Side-chain swaps in a minibinder against FlaF

The binder covered a helical surface of the flagellar biosynthesis regulator FlaF from Hyphomicrobiales, where aliphatic side chains and a tryptophan lay among charged residues. Every structure and binding outcome here was computed by a predictive model, and none was measured.

Target sequence: MYKLSYAEIMEGDLREARAREQIAIDHGIELMKRAEAEGGSSPQMSEALQYVQRLWVFFIENLTDPDNELAAPVKGDLISIGLWAIAEADRILADPSTGFAALIDVNKAIRDGLA

Starting binder, 94 residues: SSEIEEEVEEVIDEGFEEVRRGADAHEVFAEVASEVLEKIKDLSADELEEVVEMLRERIEEFEPIAEREGISEFVDALKILYSLLRVLLVKKRQ

The binder's second helix lay against the target's Trp84, Arg91, Ala102, Asp105 and Ala109, while its fourth covered the stretches from Val74 to Trp84 and Val106 to Ile110. Each variant was made from the best design so far, the current lead.

The first variant put leucine in place of Ile80, which rested on the target's Ser80, Ile81 and Trp84. The bottom line was much poorer predicted binding. No reliable complex emerged. Since the two residues are isomers, shape probably mattered beyond hydrophobicity.

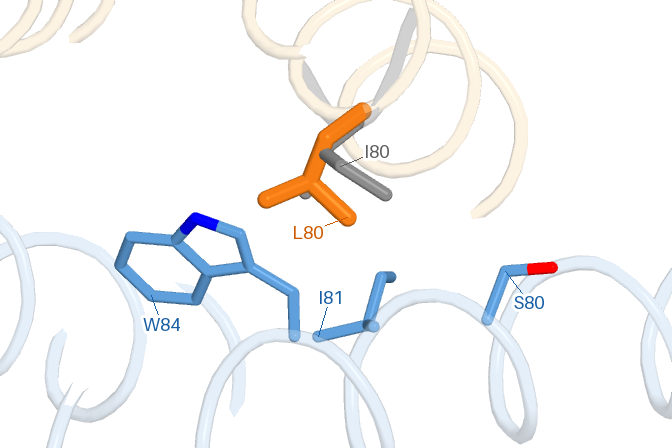
Leucine (orange) in place of Ile80 (gray), with the target's Ser80, Ile81 and Trp84 in blue. In every panel, a dashed line is a polar contact in that particular model; a bond that most other predictions lack is treated as absent in the text.

Next came phenylalanine in place of Leu84, aspartate in place of Leu88 and phenylalanine in place of the terminal Gln94. On the target, the first leucine touched Ile81, Val106, Ala109 and Ile110, the second touched Ala109, and the glutamine grazed Arg18. Against the current lead, modelled binding was judged far worse. The binder could not be placed with confidence. Crowding or a buried charge could have been responsible, but the swaps were not separated.

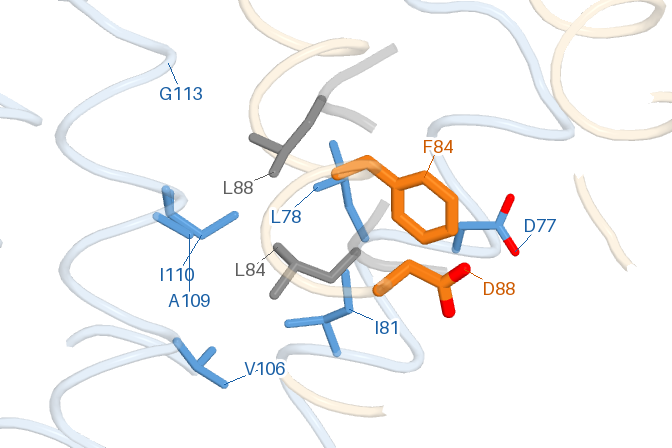
Phenylalanine and aspartate in place of Leu84 and Leu88, near the target's Ile81, Val106, Ala109 and Ile110.

Methionine in place of Val87 lengthened a fourth-helix side chain that met the target's Leu78. In the prediction, it appeared to compromise binding severely. The docking became uncertain, perhaps because the site had little spare room.

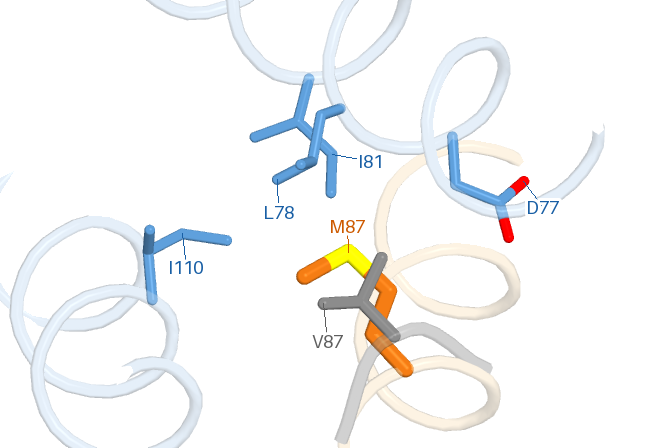
Methionine in place of Val87, near the target's Leu78, Ile81 and Ile110.

Threonine in place of Ser83 changed a residue that hydrogen-bonded to the target's Asp77 and touched its Ile81. Carrying it, the binder was impaired in predicted binding and had no dependable position. Threonine keeps the hydroxyl, so branching close to the backbone was the likelier problem.

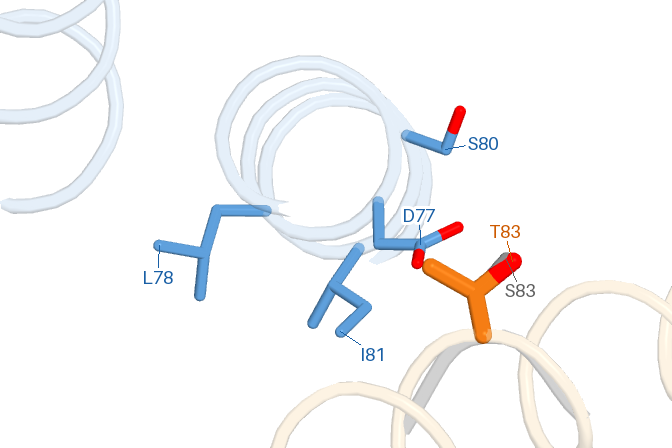
Threonine in place of Ser83, overlaid on the earlier pose beside the target's Asp77 and Ile81.

Lysine went in place of Val90, which leaned on the target's Val74 from late in the fourth helix. This variant looked like a worse binder in the model, and its placement was unresolved. A long, charged side chain may have suited that nonpolar neighbour poorly.

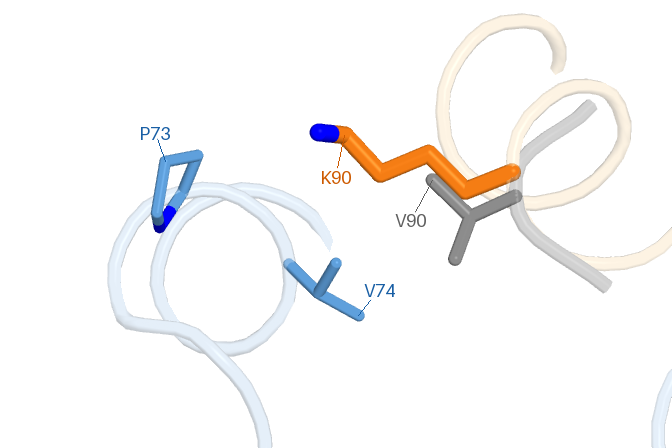
Lysine in place of Val90, with the target's Pro73 and Val74.

Alanine in place of Val90 altered the same contact with the target's Val74. The swap enhanced predicted affinity, and this variant became the current lead. Alanine only brushed that valine, so the contacts did not explain the gain, though its greater helix propensity may have helped.

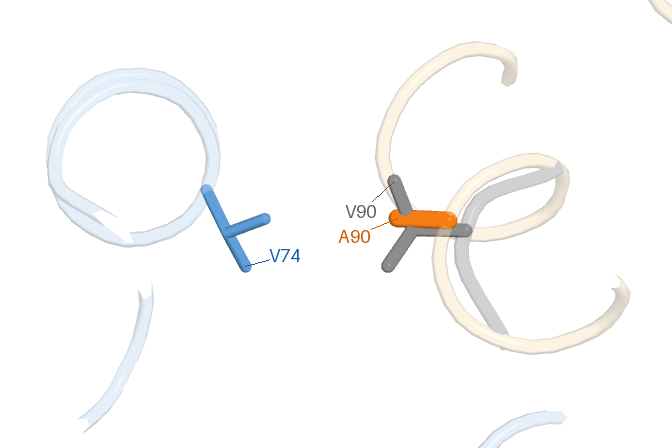
Alanine in place of Val90, with the target's Val74.

On the second helix, isoleucine in place of Phe29 removed a ring lying against the target's Trp84 and Ala102. The result was much poorer computed binding, with no credible docking. A branched aliphatic group probably could not reproduce the ring's broad contact with tryptophan.

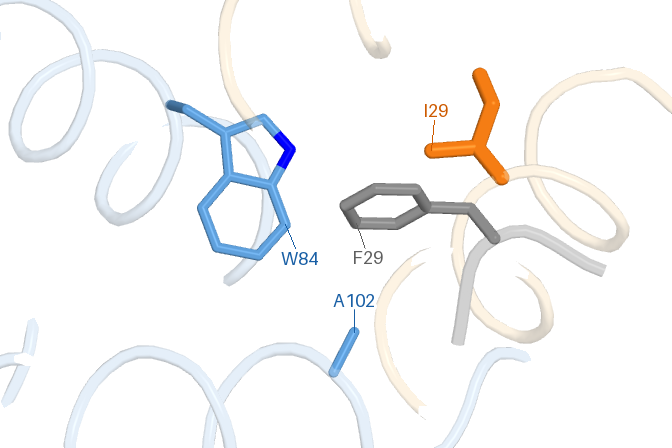
Isoleucine in place of Phe29, with the target's Trp84 and Ala102.

Glycine in place of Ile80 removed the side chain facing the target's Ser80, Ile81 and Trp84. Predicted binding was judged far worse than the current lead's. No trustworthy complex formed, plausibly because glycine left a cavity and loosened the helix.

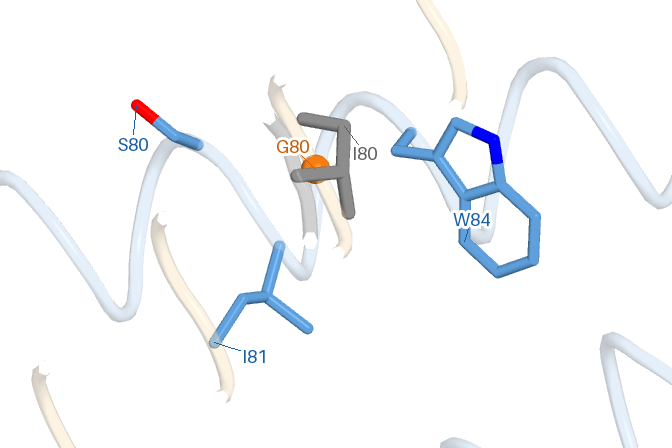
Glycine in place of Ile80, with the target's Ser80, Ile81 and Trp84.

Arginine went in place of Leu84, which sat among the target's Ile81, Val106, Ala109 and Ile110. This appeared to compromise modelled binding badly, leaving the binder's position uncertain. Burying a charge in that hydrophobic cluster was probably too costly.

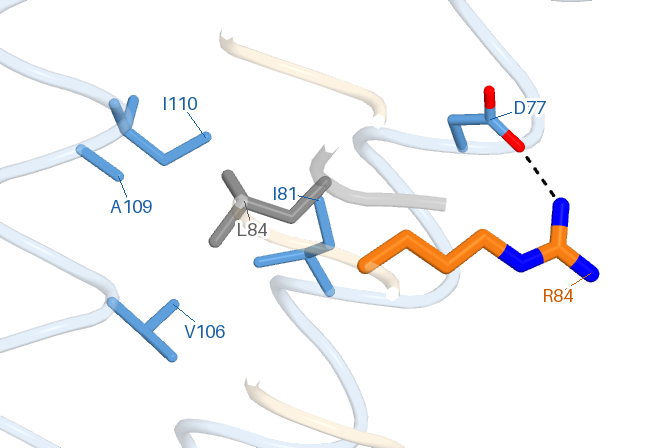
Arginine in place of Leu84, near the target's Ile81, Val106, Ala109 and Ile110.

One variant combined leucine in place of Phe29, serine in place of Val87 and isoleucine in place of Leu88. On the target, the phenylalanine met Trp84 and Ala102, the valine Asp77 and Leu78, and the leucine Ala109. With these swaps, the binder was greatly impaired in predicted binding and lacked a convincing fit. Three nonpolar side chains had changed together, so none could be blamed alone.

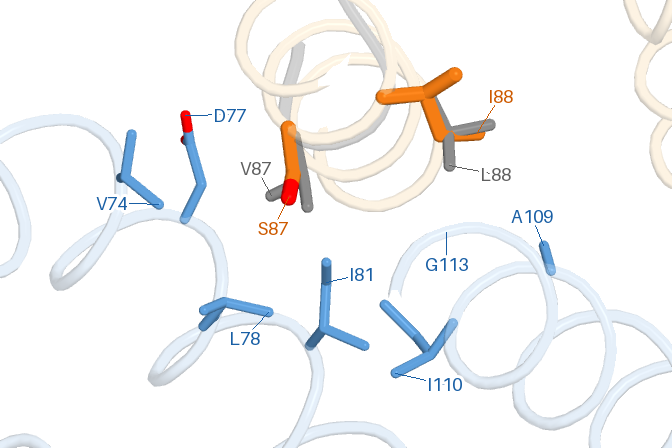
Serine and isoleucine in place of Val87 and Leu88, overlaid on the earlier pose near the target's Leu78 and Ala109.

Another carried methionine in place of Ala30, asparagine in place of Leu37 and lysine in place of Ser83. On the target, the alanine touched Ala102, the leucine Asp105 and Ala109, and the serine Asp77 and Ile81. The model made this look like a worse binder than the current lead. Methionine additionally reached the target's Thr98, and the binder's His26 gained a hydrogen bond to the target's Glu88, but asparagine only skimmed the target's Asp105. Lysine lay against the target's Asp77, hydrogen-bonded to its Ser80 instead and left its Ile81, while the binder's Arg86 lost its packing against that aspartate. Lost nonpolar contact may have outweighed the gains, though no swap was isolated.

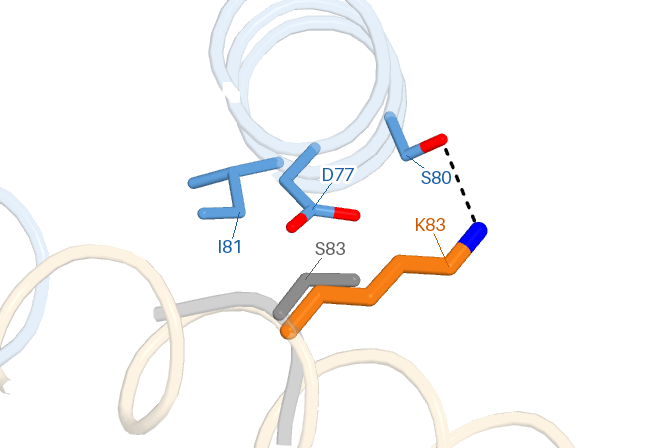
Lysine in place of Ser83, with the target's Asp77, Ser80 and Ile81.

Then came valine in place of Phe29, methionine in place of Ile80 and glutamine in place of Arg86. The first two positions shared the target's Trp84, and the arginine formed a salt bridge with its Asp77. The upshot was much poorer predicted binding, without a well-defined complex. Disturbed tryptophan packing and the missing charge pair could both have contributed.

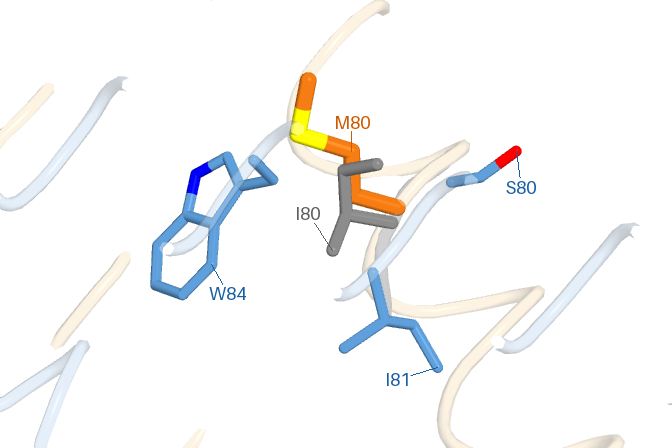
Methionine in place of Ile80, overlaid on the earlier pose beside the target's Ser80, Ile81 and Trp84.

Asparagine went in place of Leu88, which covered the target's Ala109. Compared with the current lead, its computed binding was judged far worse. The docking was unreliable, presumably because an amide gains little from shedding water against a methyl group.

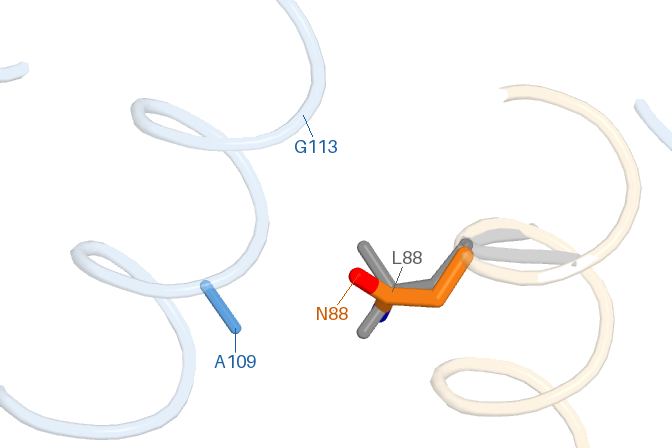
Asparagine in place of Leu88, overlaid on the earlier pose beside the target's Ala109 and Gly113.

The next variant had glutamine in place of Leu37, valine in place of Ile80 and tyrosine in place of Leu84. Between them, the original residues spanned the target from Ile81 and Trp84 across to Asp105 and Ala109. The combination appeared to compromise predicted binding heavily, and no clear arrangement emerged. Added polarity and altered shape in the core were both plausible causes.

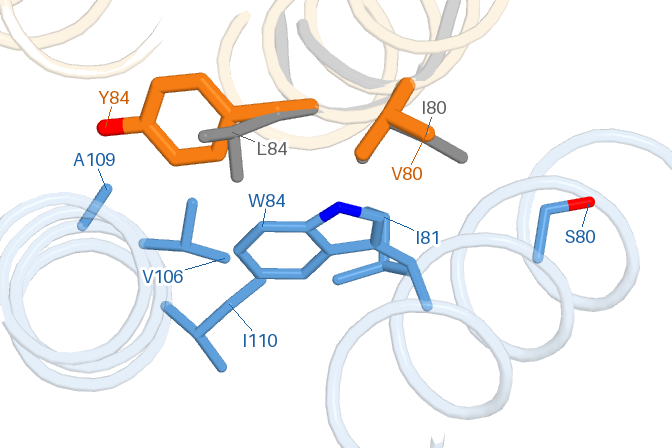
Tyrosine and valine in place of Leu84 and Ile80, overlaid on the earlier pose near the target's Ile81, Trp84 and Val106.

Glutamine in place of Glu7, leucine in place of Ala77 and alanine in place of Lys91 came together. Neither Glu7, on the binder's first helix, nor Ala77, on its fourth, touched the target steadily, while the lysine lay on the target's Gly113, close to its Arg18. Carrying these, the binder was greatly improved in predicted binding and became the current lead. The leucine grazed the target's Trp84, the new alanine grazed its Gly113, and the glutamine still made no steady contact. The binder's Ile80 lost contact with the target's Ile81. Relief of repulsion between lysine and arginine was an attractive explanation, but the other swaps could have contributed.

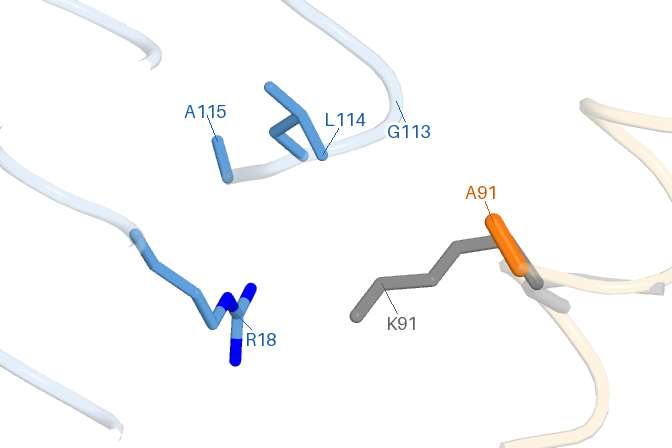
Alanine in place of Lys91, near the target's Arg18 and Gly113.

Leucine in place of His26, valine in place of Ala30 and glutamate in place of Ala91 followed. The histidine hydrogen-bonded to the target's Arg91, and the alanines met its Ala102 and, lightly, its Gly113. In the model this looked like a far worse binder than the current lead, with no secure placement. The lost hydrogen bond, extra bulk or new charge might each have been responsible.

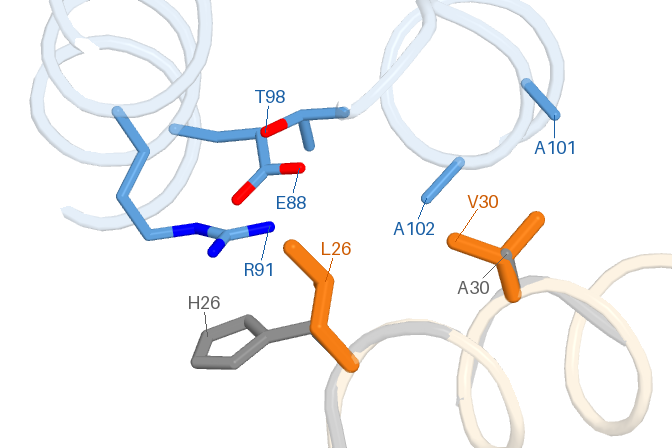
Valine and leucine in place of Ala30 and His26, overlaid on the earlier pose near the target's Arg91 and Ala102.

Arginine went in place of Ser83, which still hydrogen-bonded to the target's Asp77 and touched its Ile81. The swap enhanced predicted affinity and was kept. Arginine formed a salt bridge with the target's Asp77, held on to its Ile81 and added its Ser80. The charge pair probably helped, along with the reach of the guanidinium group, since lysine in a different background had made no such bridge.

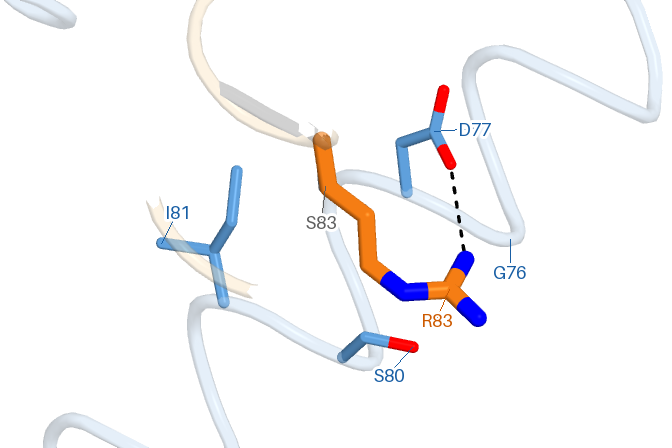
Arginine in place of Ser83, with the target's Asp77, Ser80 and Ile81.

That variant was the best overall, with a confidently modelled interface and far better predicted binding than the start. It carried glutamine in place of Glu7, leucine in place of Ala77, arginine in place of Ser83, and alanine in place of both Val90 and Lys91.

Final binder: SSEIEEQVEEVIDEGFEEVRRGADAHEVFAEVASEVLEKIKDLSADELEEVVEMLRERIEEFEPIAEREGISEFVDLLKILYRLLRVLLAAKRQ

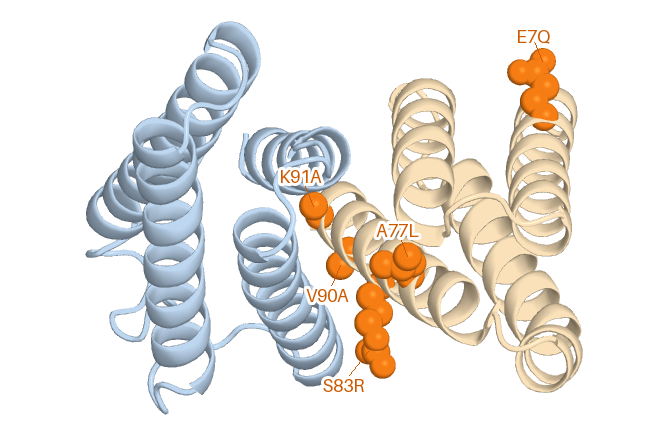
The final complex, with the target pale blue, the binder pale orange and side chains that differ from the start as orange spheres.

Against FlaF, the predictions favored a closely fitted hydrophobic core. The binder's aromatic Phe29 and branched Ile80 met the target's Trp84, its Leu84 filled the aliphatic cluster, its compact Val87 met the target's Leu78, and its Leu88 covered the target's Ala109. Every single swap at those five positions was strongly disfavored, even nonpolar ones. Support for keeping the binder's His26, Ala30, Leu37 and Arg86 was weaker, because they changed only in combinations.

At the rim, the predictions favored arginine at binder position 83, joining the binder's Arg86 on the target's Asp77, and alanine at position 90. Alanine at 91, leucine at 77 and glutamine at 7 were favored as a set. They argued against polarity, cavities or altered shape in the core, threonine at 83, lysine at 90 and, more tentatively, positive charge beside the target's Arg18.